The target is a Bola-like protein from Agaricomycetes.

Target sequence: MSAQSPPTSSSSEGPVAKSIKEKLTSLLRPSELTVTNDSWQHRHHAAMRAQGGGNGETHFTVQVVSEEFKGKTTMQRHRMIYSALSDEMSAGLHALSLKTKTSEELRKAEEGRTQS

Starting minibinder: SMLARLMERFRPRMEGFSEAKLGLLMELSTKALAMVRARFRRLGIDSEAAAEAEIADFFEGVVKTLRSDLNDERAERGEPPLPQ

Computed backbone of the complex, before any changes:
Amino acid sequence: MSAQSPPTSSSSEGPVAKSIKEKLTSLLRPSELTVTNDSWQHRHHAAMRAQGGGNGETHFTVQVVSEEFKGKTTMQRHRMIYSALSDEMSAGLHALSLKTKTSEELRKAEEGRTQS
Amino acid sequence: SMLARLMERFRPRMEGFSEAKLGLLMELSTKALAMVRARFRRLGIDSEAAAEAEIADFFEGVVKTLRSDLNDERAERGEPPLPQ
């Protein structure tokens, strides 16, 4: 088995990432959910501004695959996600990049990658 | 205005965006700016430059999302992705 239980992952993950995961899991029941902390790429902004607030959890990329997106425009998908995370935005989340797909859209994207 | 400057700075990366995508970008950025300003008020931060830096990051994140969605739409029509 390639996976070993990492004994300390949960204690090193910040509360913002955990909250994002919990809220989006409940909202979308995703088949895939990846929450990536990108704050290291913007460290100079956080260090210059932060006086303890926003401590390394200011920029995230979220990839989510959910059938709840079927029949929804990108406008609708973004609104439902930003509304669900309004507390995090108010508390200091600077930026959130979203990649949203249904399972069918994911399969088509994988086919396009192999054909190009 | 701040958002107008960001529209101009990111214009090359918004090539091909529909009016609907541009509208959503502005809607989300306007809401985010209000949230940043409310947080800065709570924290006692009085800096337009700091607010603009945060909103620039947010704006770029939405632009990346919408450009990816545009290229997915083009692929569904059998069209090549727009150049970066």
């Amino acid at each position: 088995m390639s996976a070993q239980s990492p004994p300390t992952s949960s204690s090193s993950e910040g509360p913002v990432a955990k909250s994002i995961k919990e809220k989006l899991t409940s909202l979308l029941r995703p088949s895939e959910l990846t929450v990536t902390n990108d704050s290291w790429q913007h460290r100079h902004h956080a260090a210059m501004r932060a006086q303890g607030g926003g401590n390394g959890e200011t920029h995230f990329t979220v990839q989510v695959v959910s059938e709840e997106f079927k029949g929804k425009t990108t406008m609708q998908r973004h609104r439902m996600i930003y509304s669900a995370l309004s507390d995090e935005m108010s508390a200091g989340l600077h930026a959130l990049s979203l990649k949203t797909k249904t399972s069918e859209e994911l399969r088509k994207a994988e086919e396009g990658r192999t054909q190009s | 205005s701040m958002l107008a400057r960001l529209m101009e700075r990111f214009r090359p990366r918004m090539e091909g965006f529909s009016e609907a995508k541009l509208g959503l970008l502005m809607e989300l950025s306007t809401k985010a700016l209000a949230m940043v300003r409310a947080r800065f008020r709570r924290l006692g931060i009085d800096s337009e430059a700091a607010a603009e830096a945060e909103i620039a990051d947010f704006f770029e994140g939405v632009v990346k999302t919408l450009r990816s969605d545009l290229n997915d739409e083009r692929a569904e029509r059998g069209e090549p992705p727009l150049p970066q």

Every structure and outcome here is computed rather than measured, with effects on binding judged from models of the complex.

## Design 1: Threonine to isoleucine

What does T65I, in the binder's third helix, do to the starting sequence? The predicted effect is strongly negative. The original T65 rests against the target's H78 and L98 and hydrogen bonds to the L98 backbone. Isoleucine is similarly branched but has no hydroxyl, so losing that bond is a plausible cause. The mutant cannot be placed reliably on the target, leaving its contacts unknown, and the start remains the parent sequence.

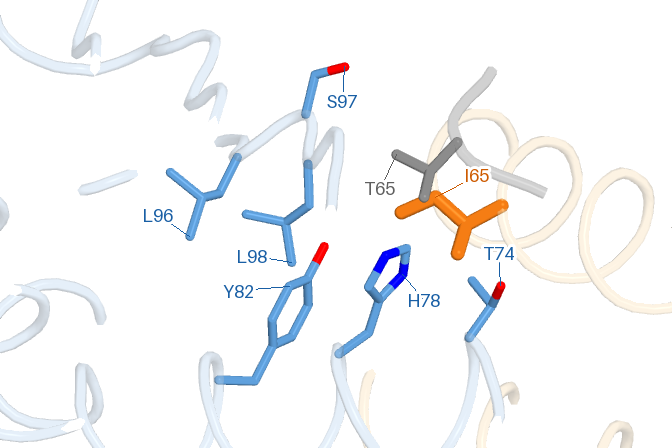
T65I near target H78 and L98, with the old side chain in gray, the new one in orange and target residues in blue. The close-ups each come from a single predicted structure, whose polar contacts are dashed; the text goes by what most predictions agree on, which may be fewer bonds.

## Design 2: Polarity and charge

How does the binder fare with L28Q and F40E in helix 2 and E54K in helix 3? It becomes a poorer predicted binder. Q28 still meets target Y82, though a polar amide may suit that ring less well than leucine. K54 stays against target H94 but loses the glutamate's hydrogen bond, while position 40 has no consistent partner either way. None of the three is kept.

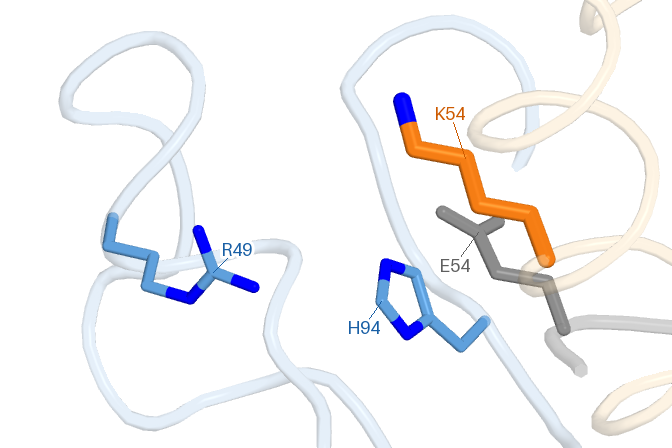
E54K with the target's R49 and H94.

## Design 3: Two branched side chains

What about A32V in helix 2 together with D69T in helix 3? The calculation strongly disfavors the pair, so the parent sequence stands. Valine, like alanine, only grazes target M89, and T69 keeps the aspartate's contact with target T74 while adding H78. These contacts don't explain the drop, although valine and threonine both tend to be less comfortable in helices than alanine.

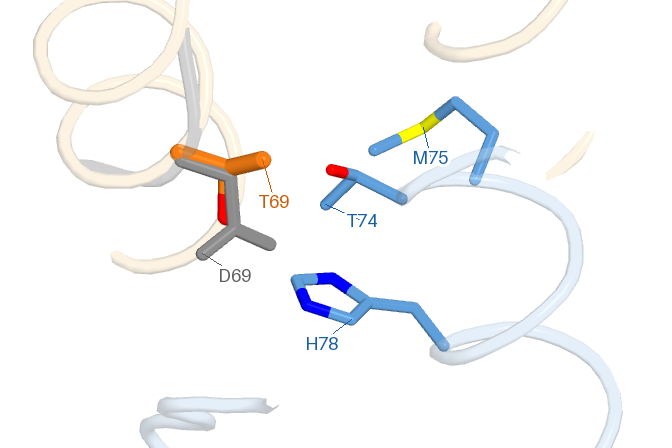
D69T near target T74, M75 and H78, with the old binder overlaid on the new pose.

## Design 4: Positions 21, 43 and 61

What happens when K21Y, L43E and G61A arrive together? The trio is predicted to be helpful, and this design becomes the parent sequence. In helix 2, Y21 lies against target T74, where lysine had no lasting contact; position 43 stays out of the interface. In helix 3, G61 only brushed target L96 and S97, whereas A61 settles against A95.

Elsewhere, binder L66 gains packing with target H78, and binder S68 a hydrogen bond to target K99. A snugger fit and a helix steadied by replacing glycine could both contribute, but no single mutation can take the credit.

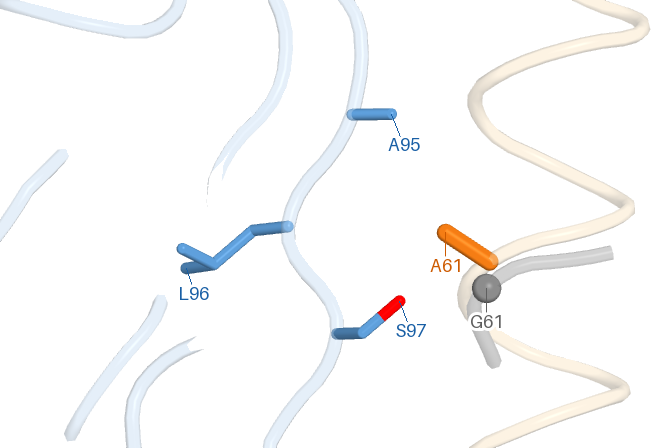
G61A beside the target's A95, L96 and S97.

## Design 5: A glutamate in helix 3

Does A53E change anything? It is predicted to be harmless, with no clear gain, and the parent sequence keeps its alanine. A53 has no regular partner on the target, and the longer glutamate only skims target H45, consistent with a position on the rim of the interface.

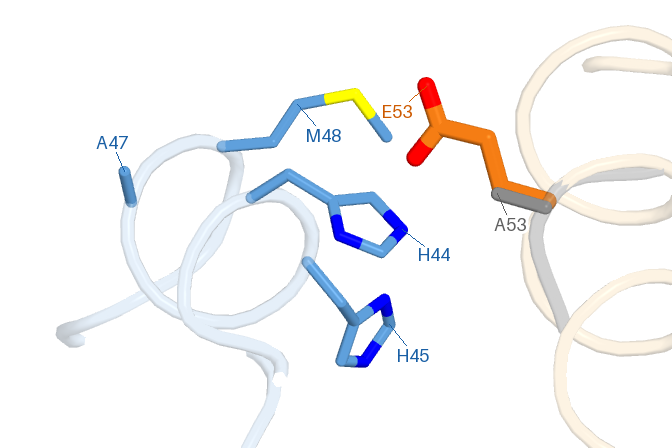
A53E with target H44, H45, A47 and M48.

## Design 6: Two hydroxyl groups

How do E54T and F58Y, both in helix 3, work out? They give a much poorer predicted binder and are dropped. T54 still touches target H94 but lacks the glutamate's hydrogen bond. Y58 retains the phenylalanine's contacts with target Y82, M89 and H94, and adds a bond between its own backbone and that of H94. The cost may lie in the lost bond at 54 or in fitting a hydroxyl among fairly greasy neighbors at 58.

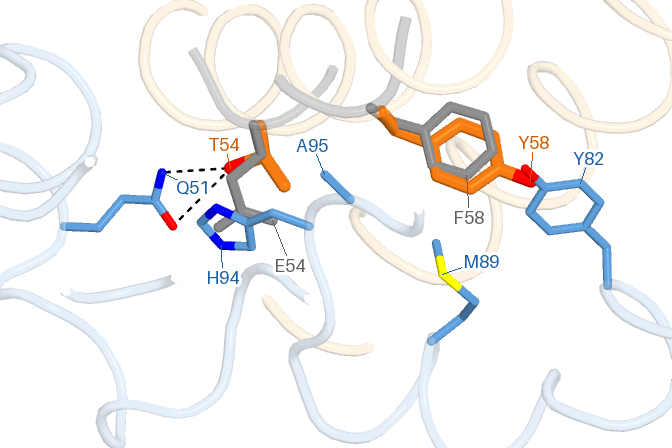
F58Y and E54T among the target's Y82, M89 and H94.

## Design 7: A lysine in helix 2

What does A32K do on its own? The calculation favors it, and it joins the parent sequence. Alanine made no dependable contact here, but lysine extends along target M89 and H94 and hydrogen bonds to the backbones of M89 and L93. Its carbon chain offers packing while its amino group suits backbone carbonyl oxygens. Those gains apparently outweigh binder F58 losing touch with target H94.

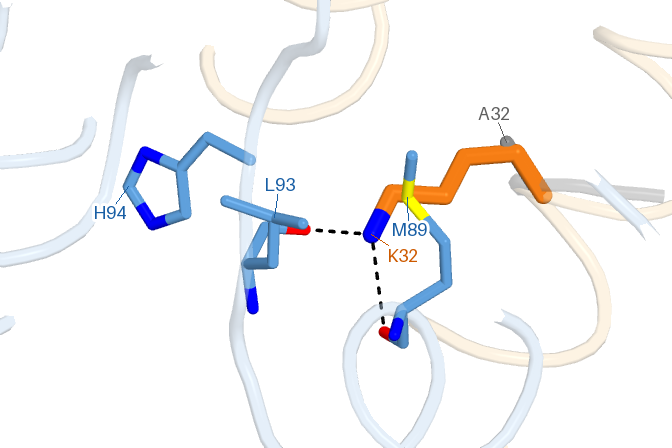
A32K next to target M89, L93 and H94.

## Design 8: Arginine and methionine

And if K32R is paired with A53M? The predicted effect is large and negative, so neither is carried forward. R32 preserves both backbone bonds to target M89 and L93 but gives up the lysine's packing with H94. M53 reaches target H45, which alanine did not. The contact changes are modest for such a fall, and they don't reveal which mutation is responsible.

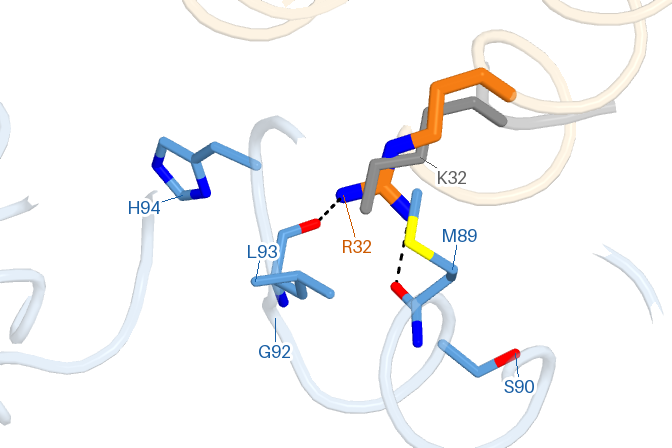
K32R with the target's M89, S90, G92, L93 and H94.

## Design 9: Two glutamates

What comes of combining R13E, in helix 1, with A53E? The result is a better predicted binder and the new parent sequence. Position 13 has no consistent target contact before or after, and E53 merely grazes target M48 where alanine had no partner, so direct contacts don't explain the gain. A shift in overall charge might matter. A53E was neutral in design 5, but that binder lacked K32, so the comparison doesn't cleanly isolate R13E.

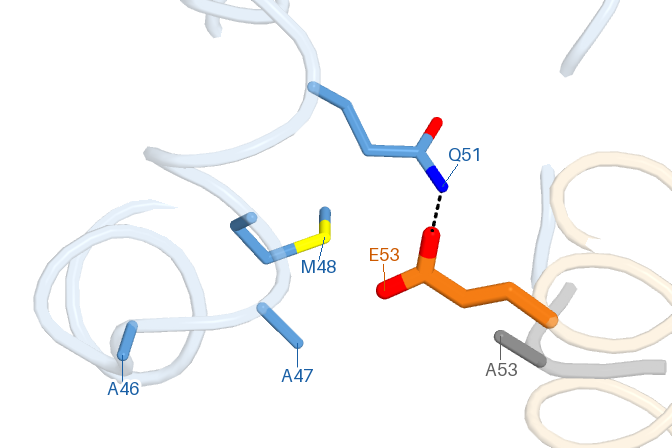
A53E near target A46, A47, M48 and Q51.

## Design 10: A charge at position 65

How is T65E received? It is predicted to be very harmful, and threonine stays. E65 keeps the packing with target H78 and L98 and the L98 backbone bond, and even adds hydrogen bonds to H78 and Y82 and contact with S97. Binder D57, meanwhile, stops packing against target H94. Perhaps the new bonds cannot repay the cost of pulling a larger, charged group out of water into this spot.

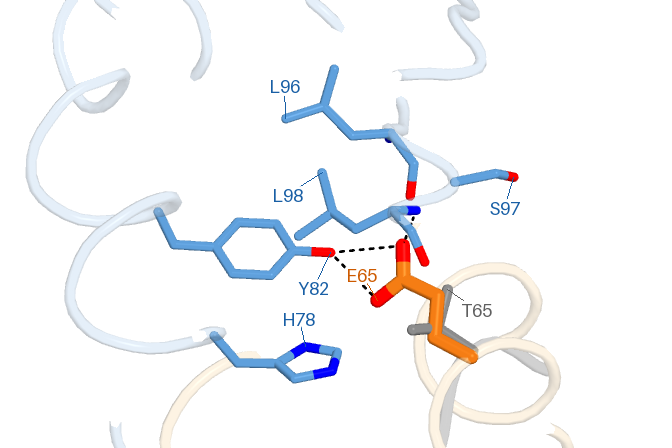
T65E among the target's H78, Y82, S97 and L98.

## Design 11: One larger, one shorter

Where do L28Y and E54D take the binder? To a much poorer predicted binding result, leaving the parent sequence unchanged. Y28 adds target R79 to the leucine's contact with Y82, and D54 adds a hydrogen bond to the existing packing with target H94. However, binder M35, R39 and F58 lose their packing with target S86, A91 and Y82, respectively. The local gains may come at the expense of the wider fit.

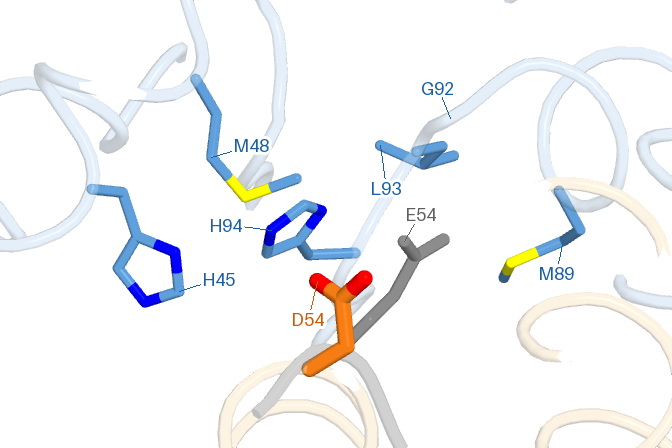
E54D with target H45, M48, M89 and H94.

## Design 12: Positions 28, 39 and 73

What is the effect of L28T, R39A and E73Q? The set is heavily disfavored by the calculation and is discarded. T28 still meets target Y82, with less hydrophobic surface than leucine. A39 trades the arginine's packing on target A91 for glancing contacts with R49 and S90, and position 73 only skims target T74 either way. Binder E54 gains a hydrogen bond to target H94, but binder D57 lets go of that histidine and binder L66 leaves target H78, suggesting a looser interface.

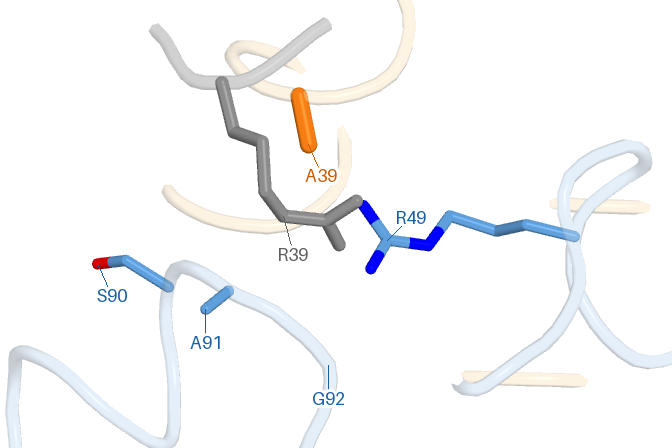
R39A beside the target's R49, S90, A91 and G92.

## Design 13: A charge reversal and two nonpolar swaps

How does the complex respond to E27K, A61M and T65V? The predicted effect is sharply negative, and the parent sequence holds. E27 formed a salt bridge with target R79, whereas K27 puts two positive charges close together. The bulkier M61 meets target H78, Y82 and L96 instead of A95. V65 loses the threonine's bond to the target L98 backbone and lies against T74, M75 and H78.

The whole binder shifts, with its L28 moving from target Y82 to M75 and its Y21 leaving target T74. Any of the three mutations could contribute.

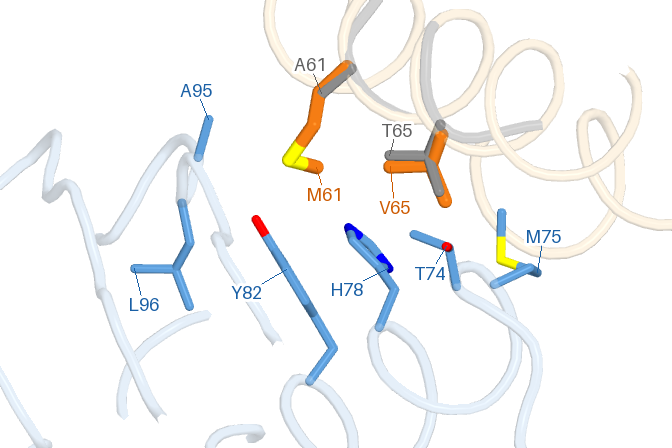
T65V and A61M near target T74, M75, H78, Y82 and L96, with the old binder superimposed on the new pose.

## Design 14: An acid and two rings

What do A20D, K32Y and D69H bring? Together they are predicted to be highly harmful, and none is retained. D20 sets a charge against the target's nonpolar M75, where alanine sat before. Y32 touches target M89 and H94 and keeps the L93 backbone bond, but loses the one to M89. H69 hydrogen bonds to target T100 in place of H78. Binder R42 gains a bond to the target S90 backbone while binder D57 parts from target H94, so there are several possible causes.

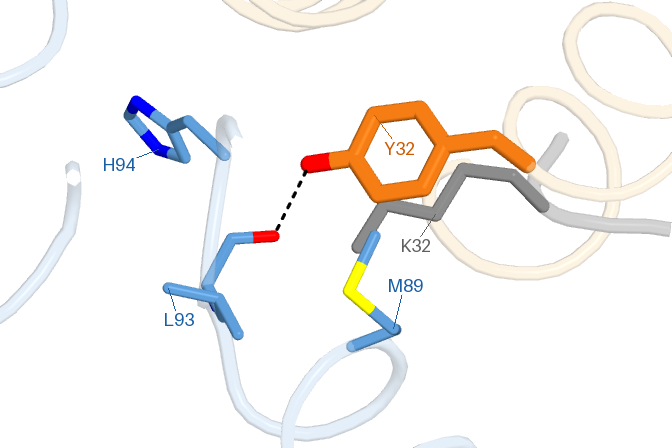
K32Y alongside target M89, L93 and H94.

## Design 15: Two tyrosines

How do R39Y and E54Y compare with the charged residues they replace? The calculation disfavors them, so R39 and E54 remain. Y39 only brushes target Q51, S90 and A91, where arginine sat firmly against A91. Y54 keeps the contact with target H94, adding a hydrogen bond to it and packing with Q51. Binder M35 and D57 lose packing with target S86 and H94, respectively, hinting that the stiff rings disturb their neighbors.

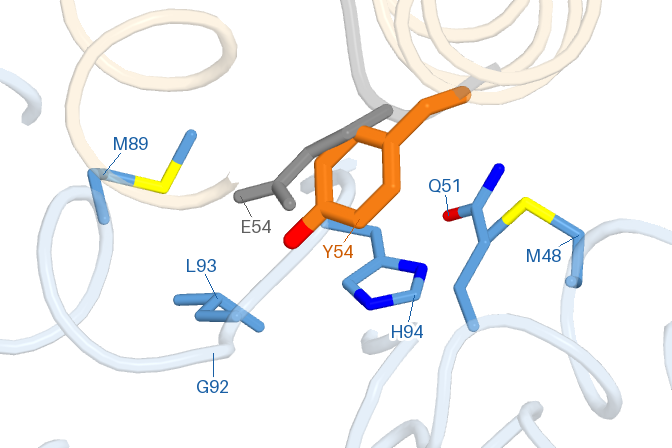
E54Y with the target's M48, Q51 and H94.

## Design 16: Positions 28, 54 and 57

What follows from L28F, E54M and D57T? This is a far poorer predicted binder, and it is set aside. F28 reaches target H78 and R79 as well as Y82, and M54 stays against target H94. D57 hydrogen bonded to both target H59 and H94, but T57 simply leans on H59. Those lost bonds are one likely cost. As in design 11, which also put a ring at 28, binder M35 and R39 lose packing with target S86 and A91.

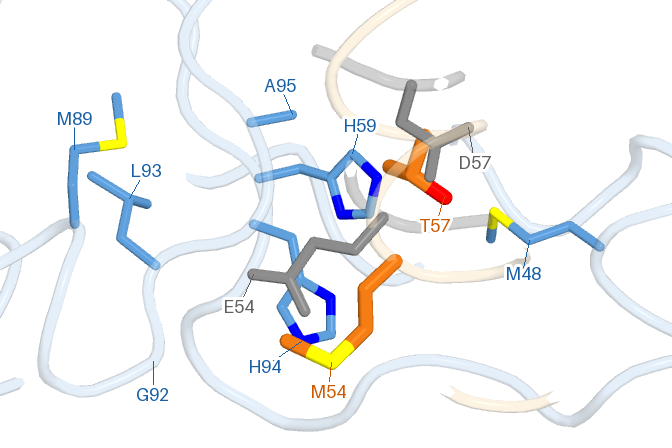
D57T and E54M near target H59, H94 and A95.

## Design 17: Replacing two acids

What happens with E54R and D72T in helix 3? The pair is predicted to be harmful and is not adopted. R54 adds a hydrogen bond to target H94, which the glutamate only rested against, yet binder D57 loses both its bond and its packing there. Arginine may be displacing a useful neighbor. T72 also gives up the aspartate's faint contact with target K101.

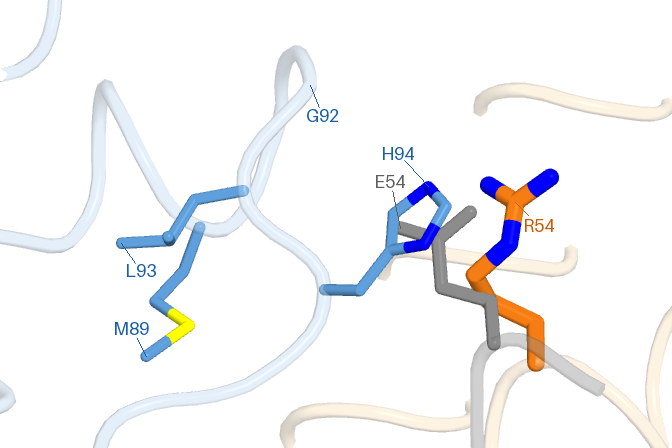
E54R beside the target's M89, G92, L93 and H94.

## The overall best

Design 9 comes out on top and is a far better predicted binder than the start, with a confidently modelled interface. It carries R13E, K21Y, A32K, L43E, A53E and G61A.

Final sequence: SMLARLMERFRPEMEGFSEAYLGLLMELSTKKLAMVRARFRREGIDSEAAAEEEIADFFEAVVKTLRSDLNDERAERGEPPLPQ

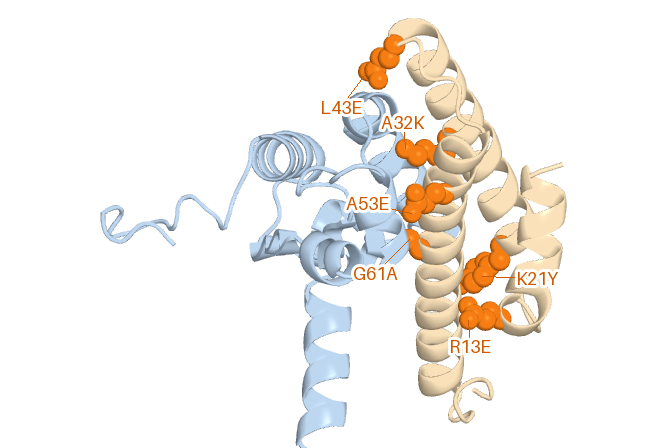
The final complex, with the target in pale blue, the binder in pale orange and side chains that differ from the start as orange spheres.

## What this target wants

The predictions favor two binder helices that combine close packing with well-placed polar groups. On helix 2, A20, Y21, L24 and L28 cover target T74, M75, H78 and Y82, while M35 and R39 lie along target S86 to A91. An acid at 27 pairs with target R79. Lysine at 32, bonded to the target backbone at M89 and L93, is the one improvement shown by a single mutation.

On helix 3, the clearest preference is for threonine at 65, compact and able to bond to the target L98 backbone; isoleucine and glutamate are each strongly disfavored. The best model also has acids at 54 and 57 by target H94, with D57 reaching H59, and aspartate at 69 by target H78. Phenylalanine at 58 meets target Y82 and M89, and a small alanine at 61 fits against target A95.

The predictions argue against replacing L28 or E54, removing the hydrogen bonds of D57, or putting a positive charge beside target R79, though these lessons all come from combined mutations. They also warn against chasing extra contacts: a side chain that touches more of the target often appears in a poorer predicted binder when established contacts are lost elsewhere.